User: The target is a Nif11 domain-containing protein from Sorangium, possibly just one domain of it: MTSKKSEAELIGRAVVDSSFRQQLLADPERTIEAEGYDVGAETLQRIRDAATSTPEAVDAAISAAAREGGVGM

The starting binder is this nanobody: DVQLVESGGGLVQPGGSLRLSCAASGFTSSINTMSWFRQAPGKEREFIGAIHWLFGTTYYADSEKGRFTISRDNSKNTLYLQMNSLRPEDTAVYYCAAALTLDYSDPSDFDYWGQGTLVTVSS

Folding the sequences together gives this model.
């Protein structure tokens, strides 16, 4: 019996939880599997590519995401 | 490969509005960032703003004063720039750019560029 968390839940947690975010970007596939998320192939590839960004770019994206959509995932 | 094609440029009077479009085609699922830049004659290419696909968030240059809005149409892989209250100093070639990563404010961060579309603001 498998109950997986959604893609939206993954993205929302990555915005607000810095420890989880660092883990996700370091090893996206392993983190997604270990934490039980259901993630489409396109989103997985975007996370992999995002993981190669500068730390400053990641911080800016997270800060903007927290500000714009940033409550209540 | 990704191909970007801008459209919507033209001649407009001061105070007018234009909406620019940037259509992305090819392997667009690899794009994380799309941006608008502009370049006026004799000036360096200037960052206007960007959108991140993964988070759906937008960014504007610090110098942007709220007259321009960036948006997207997910069903068509199209980026828009809505420009309002246009002034002669907005006259420039406007460029769309795309990157695989979240890096966004420096032209060197972008792997794909459109050909540009000319906006002329004049009486």
């Amino acid at each position: 019996m498998t109950s997986k968390k959604s893609e939206a839940e993954l993205i929302g947690r990555a915005v607000v939880d810095s420890s989880f975010r660092q883990q996700l970007l370091a090893d996206p596939e392993r983190t997604i599997e270990a934490e039980g998320y259901d993630v489409g192939a396109e989103t997985l590839q975007r996370i992999r590519d995002a993981a190669t960004s500068t730390p400053e770019a990641v911080d800016a994206a997270i800060s903007a995401a927290a500000r714009e959509g940033g409550v209540g995932m | 490969d990704v191909q970007l094609v801008e459209s919507g440029g033209g001649l407009v009077q001061p105070g007018g509005s234009l909406r620019l479009s940037c259509a992305a085609s090819g392997f667009t699922s690899s794009i994380n960032t799309m941006s608008w830049f502009r370049q006026a004659p004799g000036k360096e290419r200037e960052f206007i703003g960007a959108i991140h696909w993964l988070f759906g968030t937008t960014y504007y240059a610090d110098s942007e004063k709220g007259r321009f809005t960036i948006s997207r149409d997910n069903s068509k892989n199209t980026l828009y720039l809505q420009m309002n209250s246009l002034r002669p100093e907005d006259t420039a070639v406007y460029y769309c750019a795309a990157a695989l990563t979240l890096d966004y404010s420096d032209p060197s961060d972008f792997d794909y560029w459109g050909q540009g579309t000319l906006v002329t603001v004049s009486s």

How does it sit?

Model: All structures and outcomes here are computed, not measured. Numbering runs sequentially along each chain, without an antibody scheme.

The site is mostly helical. In the binder's CDR1, I31 and N32 hydrogen-bond with target R46. In CDR2, L54 and F55 cover a hydrophobic target patch including I11, V15, I47 and I62, while T57 lies against target A64, A65 and E68. In CDR3, L102 rests on target A50, S53, A57 and V58, and D103 hydrogen-bonds with target T54.

User: Call the best design so far the reference. What's L100D+T101G+L102G likely to do to binding?

Model: Likely diminish it greatly. The candidate has no reliable pose. The glycines remove side chains that met target S53 and its hydrophobic surroundings, and the aspartate puts negative charge near target D49. Either could hurt, but the swaps aren't separated.

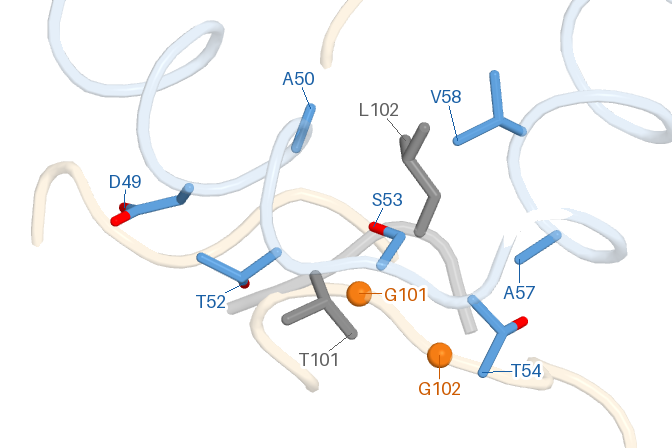
L102G and T101G are overlaid on the earlier pose, with old side chains gray, new ones orange, and target residues including A50, S53 and V58 blue. Dashes in these pictures mark polar contacts in a single prediction; the text counts only contacts that most of the models share.

User: Is binding impaired by T57Y?

Model: Yes, severely, according to the prediction. Threonine fits against target A64, A65 and E68, whereas tyrosine yields no convincing placement. Its ring is probably too bulky so close to that helix.

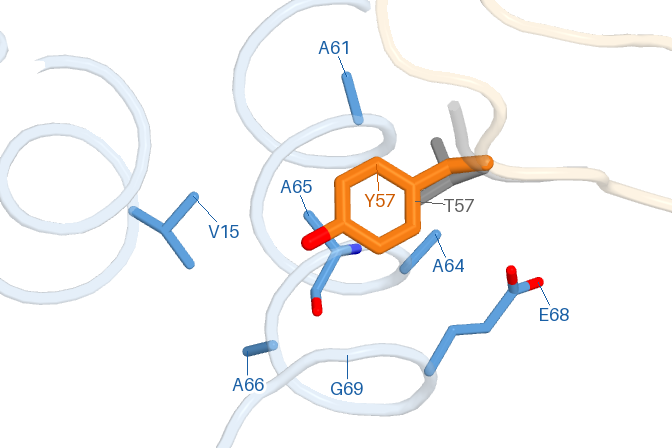
T57Y is overlaid on the earlier pose beside target A64, A65 and E68.

User: Describe the change in predicted affinity resulting from W53F.

Model: Predicted affinity rises, and this candidate becomes the reference. Tryptophan leans on target R46, while the smaller phenylalanine only grazes it. The contacts don't explain the gain.

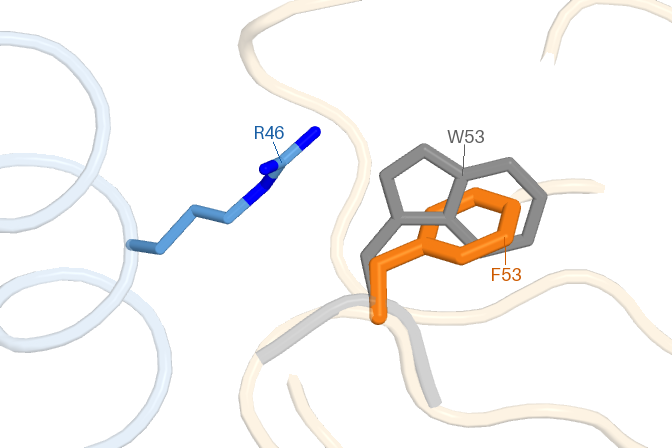
W53F is shown with target R46.

User: Would the binder bind better or worse after L100Y?

Model: Neither; predicted binding is similar, so the reference stays. Leucine hardly reaches target D49. Tyrosine settles against it, apparently to little benefit.

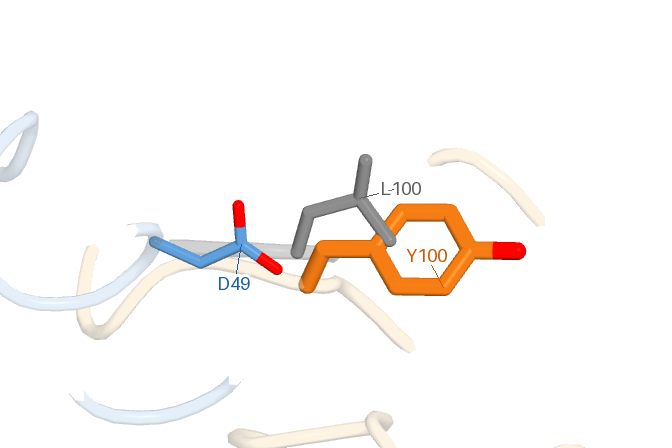
L100Y is shown with target D49.

User: Determine whether binding rises after G56A+T57V+T101S.

Model: No, modelled binding stays flat, and none is kept. Binder position 56 still skims target E68, and serine retains the contact with target S53. Valine, shaped much like threonine, meets the same target A64, A65 and E68.

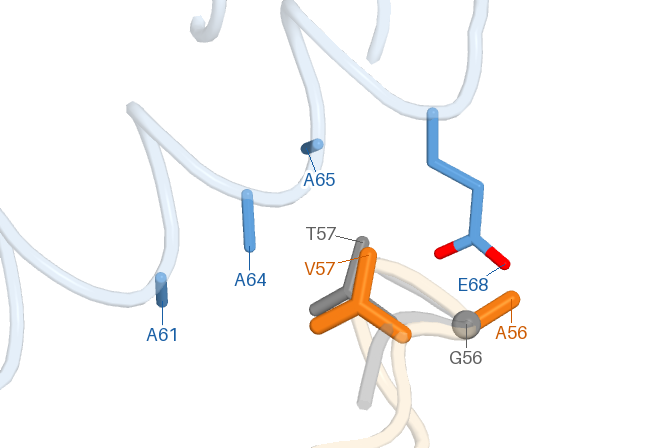
T57V and G56A appear with target A61, A64, A65 and E68.

User: Does L54V reduce binding to the target?

Model: Yes, it's predicted to reduce it sharply. Leucine reaches target I11 and I47, and with valine no dependable pose emerges. The shorter side chain may fall short of that hydrophobic patch.

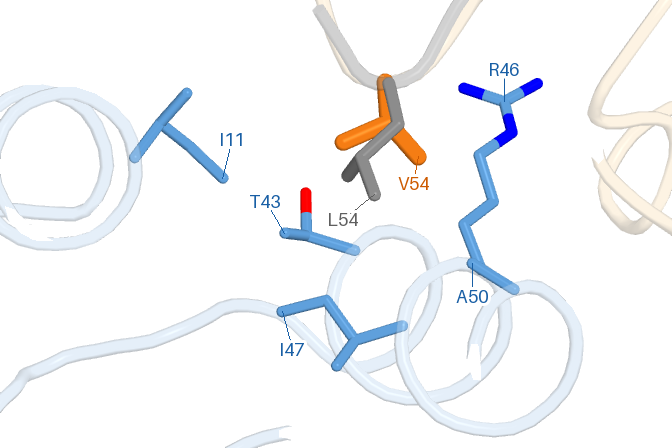
L54V appears with target I11, R46 and I47.

User: What's G56A alone likely to do to binding?

Model: Likely nothing, so the reference stands. Glycine only brushes target E68, and the added methyl group finds no lasting partner on the target.

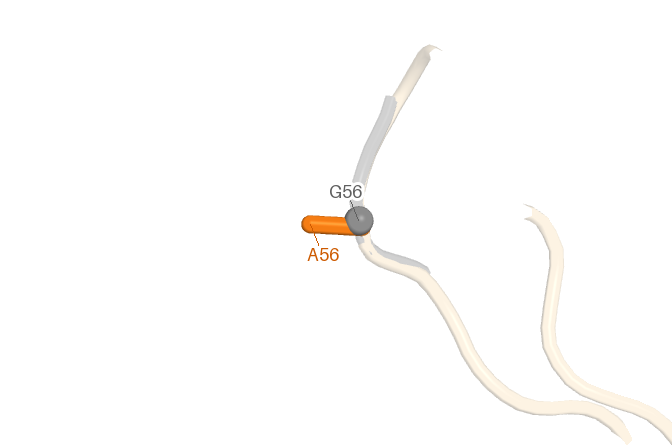
G56A is shown with no target residue close enough to draw.

User: Is binding impaired by H52F+L100Y+T101S?

Model: Not at all; predicted binding is enhanced, and all three swaps enter the reference. Binder F52 keeps the contact with target A61, Y100 lies against target D49, and S101 stays on target S53. Elsewhere, binder L102 gains target A61, while binder T57 and Y59 lose their packing against target E68 and A64, respectively.

Phenylalanine may suit the nonpolar alanine better than histidine does, and the other two swaps have appeared in neutral candidates. Still, H52F isn't tested alone, so the credit belongs to the combination.

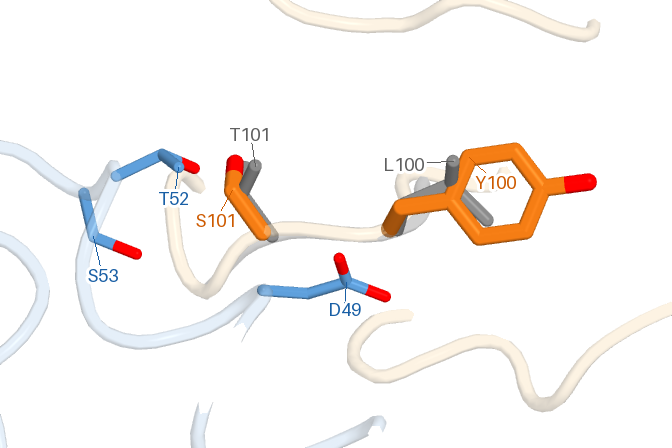
T101S and L100Y appear with target D49, T52 and S53.

User: Describe the change in predicted affinity resulting from I31E.

Model: Predicted affinity falls steeply, and no trustworthy pose remains. Binder I31 bonds to target R46 through its backbone, which glutamate could also do, so that contact doesn't explain the loss. Perhaps isoleucine helps shape CDR1.

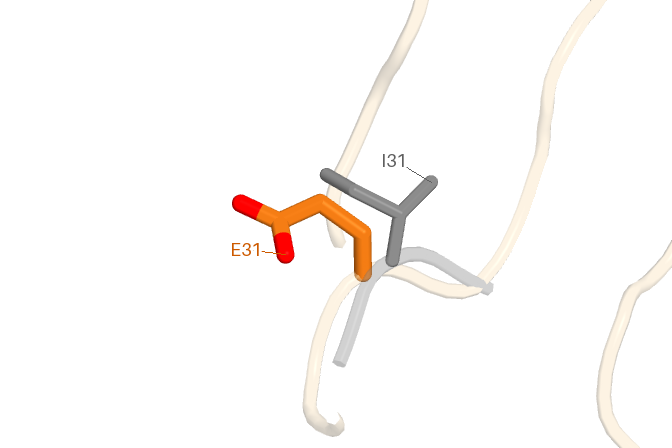
I31E is overlaid on the earlier pose, with no target residue near enough to draw.

User: Would the binder bind better or worse after L54Y?

Model: Worse, the prediction suggests. Leucine contacts target I11, R46 and I47. Tyrosine keeps only I11 of those and adds a hydrogen bond to target E7. Despite some new contacts elsewhere, binder F55 loses target A61 and I62, and binder T57 loses target A65. The larger ring seems to unsettle the hydrophobic fit.

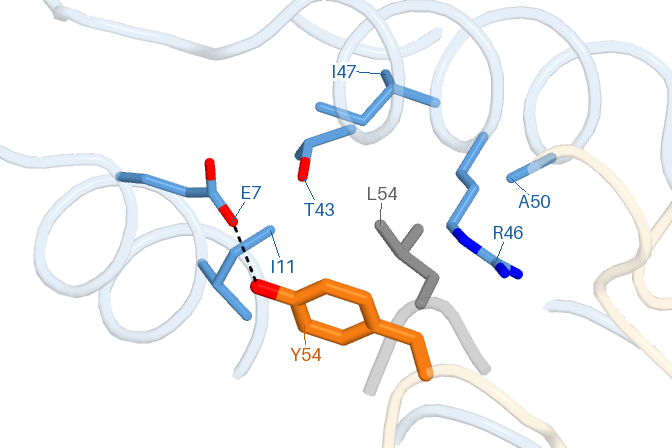
L54Y is shown with target E7, I11, R46 and I47.

User: Determine whether binding rises after L54V on the current reference.

Model: No, computed binding again falls a long way. Valine retains target R46 but loses I11 and I47, supporting the idea that leucine's reach matters.

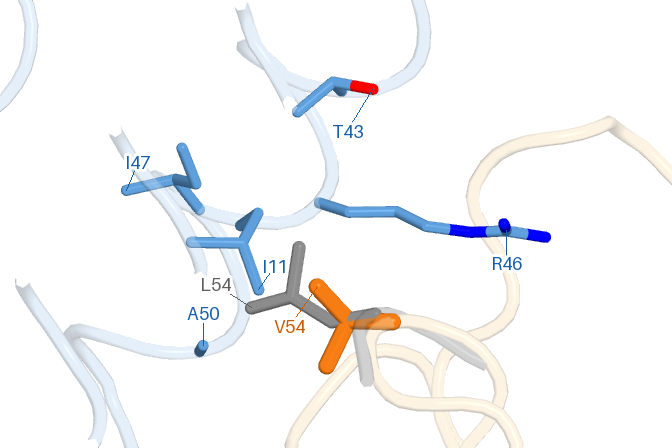
L54V is shown beside target I11, R46 and I47.

User: Does N32L reduce binding to the target?

Model: Yes, a large reduction is expected. Asparagine rests against target R46 and hydrogen-bonds to its backbone. Leucine's similarly sized side chain cannot make that bond, which may be why the candidate finds no settled pose.

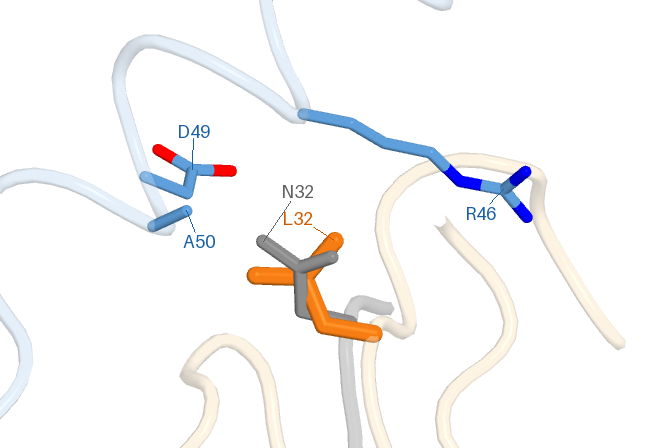
N32L appears with target R46, D49 and A50.

User: What's G56A likely to do to binding on this reference?

Model: Likely enhance it, and the swap is carried forward. Alanine itself still only grazes target E68. However, binder T57 gains hydrogen bonds to target E68 and the backbone of target A64, and binder Y59 regains its contact with A64. Alanine is less flexible than glycine and may steady the loop. Since it was neutral earlier, its benefit seems to depend on the surrounding sequence.

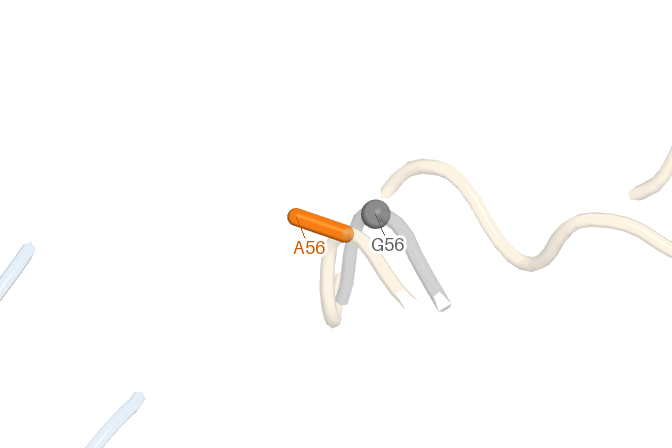
G56A is shown without target residues, none being close enough.

User: Is binding impaired by T57L?

Model: Yes, predicted binding is badly impaired, with no credible pose. Leucine lacks threonine's hydrogen-bonding hydroxyl and probably crowds target A64 and A65. Valine's earlier tolerance points toward size as the problem.

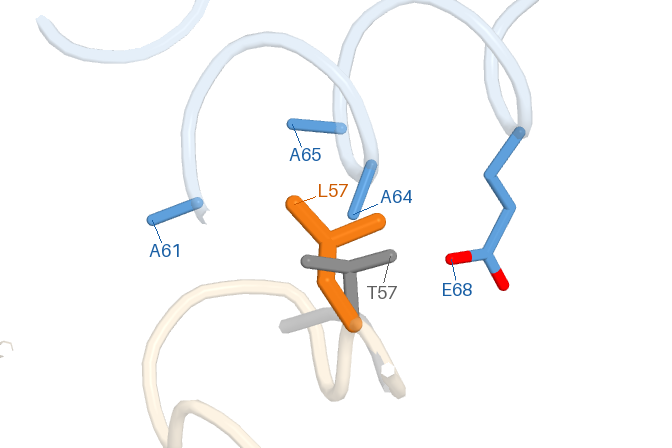
T57L is overlaid on the earlier pose near target A61, A64, A65 and E68.

User: Describe the change in predicted affinity resulting from A56P.

Model: Predicted affinity holds steady, so alanine stays. Proline likewise skims target E68. Binder T58 gains a hydrogen bond to that residue, without evident benefit.

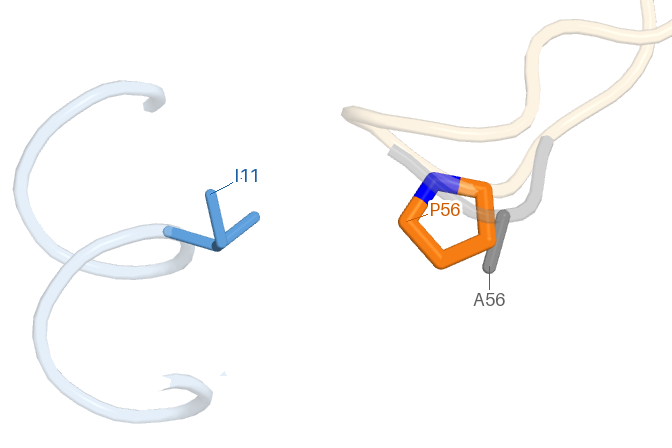
A56P is shown with target I11.

User: Would the binder bind better or worse after T57I+Y100D+S101T?

Model: Much worse, by prediction, and the candidate can't be placed reliably. Isoleucine adds bulk and removes the hydroxyl near target A64 and E68, while aspartate may repel target D49, where tyrosine rested. S101T restores a residue that previously sat against target S53, making it the least suspect, though no swap is isolated.

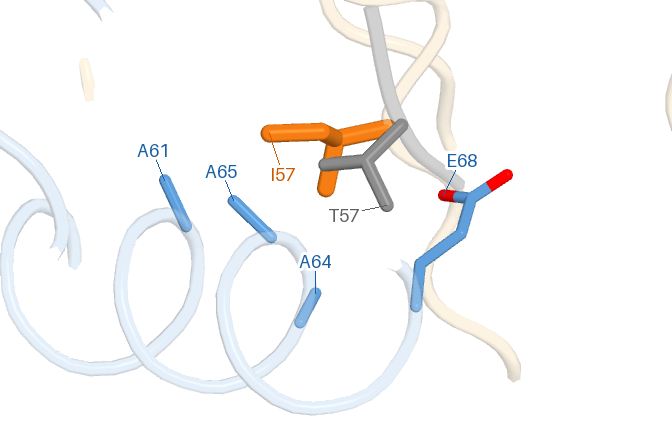
T57I is overlaid on the earlier pose beside target A61, A64, A65 and E68.

User: Determine whether binding rises after T57P.

Model: No, modelled binding falls drastically. Proline loses threonine's hold on target A64, A65 and E68. Binder F52 and A56 pick up contacts, but binder F55 loses target I11, A61 and A65. Proline's constrained backbone plausibly reshapes CDR2.

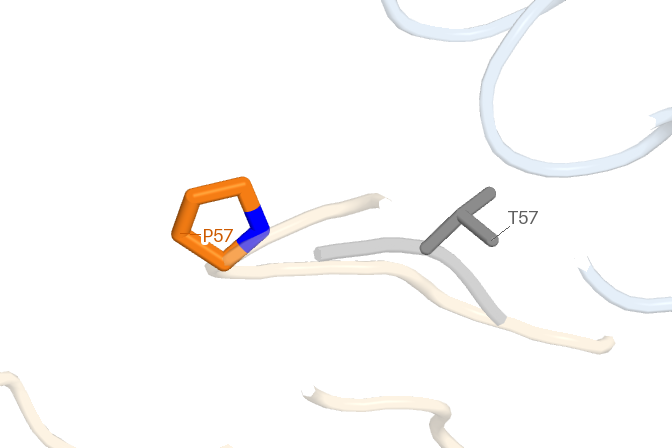
T57P is shown with the old binder overlaid on the new pose and no target residue near enough to draw.

User: Does Y59V reduce binding to the target?

Model: No, predicted binding holds, and the reference is unchanged. Tyrosine touches target A64, whereas valine makes no persistent contact, so the ring appears dispensable here.

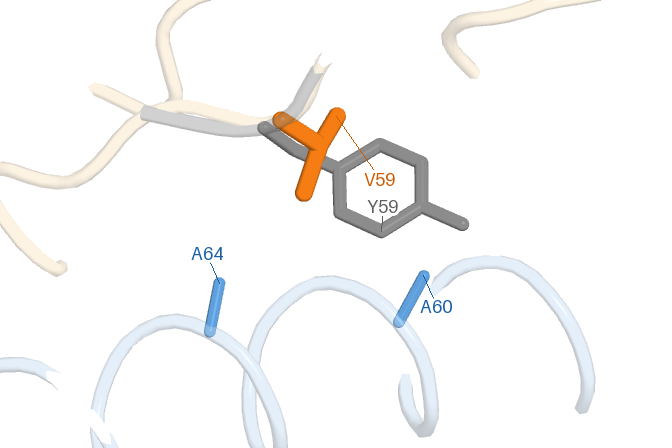
Y59V appears with target A60 and A64.

User: Which design comes out best overall?

Model: The one carrying H52F+W53F+G56A+L100Y+T101S. It is predicted to bind far better than the start, and its interface is modelled with confidence.

Its sequence is: DVQLVESGGGLVQPGGSLRLSCAASGFTSSINTMSWFRQAPGKEREFIGAIFFLFATTYYADSEKGRFTISRDNSKNTLYLQMNSLRPEDTAVYYCAAAYSLDYSDPSDFDYWGQGTLVTVSS

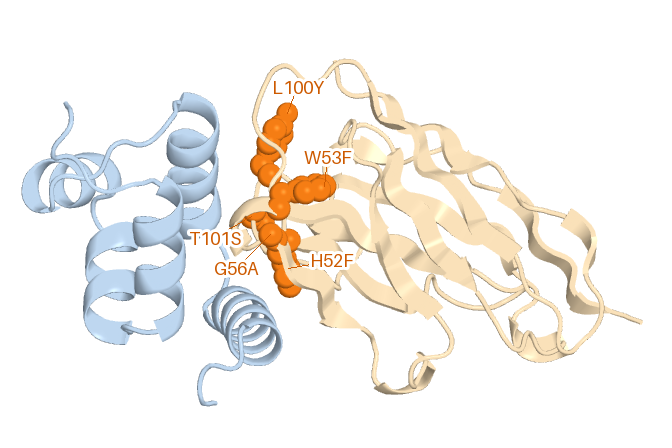
The whole final complex shows the target in pale blue, the binder in pale orange, and side chains that differ from the start as orange spheres.

User: What does this target want from a binder?

Model: The predictions favor a closely fitted hydrophobic CDR2, with leucine at 54 reaching target I11 and I47, and F55 spanning target I11, V15, A61, I62 and A65. Binder position 57 suits a small branched side chain. Threonine can hydrogen-bond there, and valine is tolerated in one combination. Phenylalanine is favored over tryptophan at binder 53. Binder F52, Y100 and S101 help as a group, and alanine at 56 helps once they are present.

On either side, the predictions favor keeping binder I31 and the polar N32 at target R46, and binder L102 and D103 around the target's S53 and T54 loop. The case for binder F55, L102 and D103 rests mainly on contacts, since none is swapped alone.

In the binder, they disfavor valine or tyrosine at 54, larger side chains or proline at 57, glutamate at 31 and leucine at 32. Aspartate at 100 and glycines at 101 and 102 also look best avoided, though that evidence comes only from combined swaps.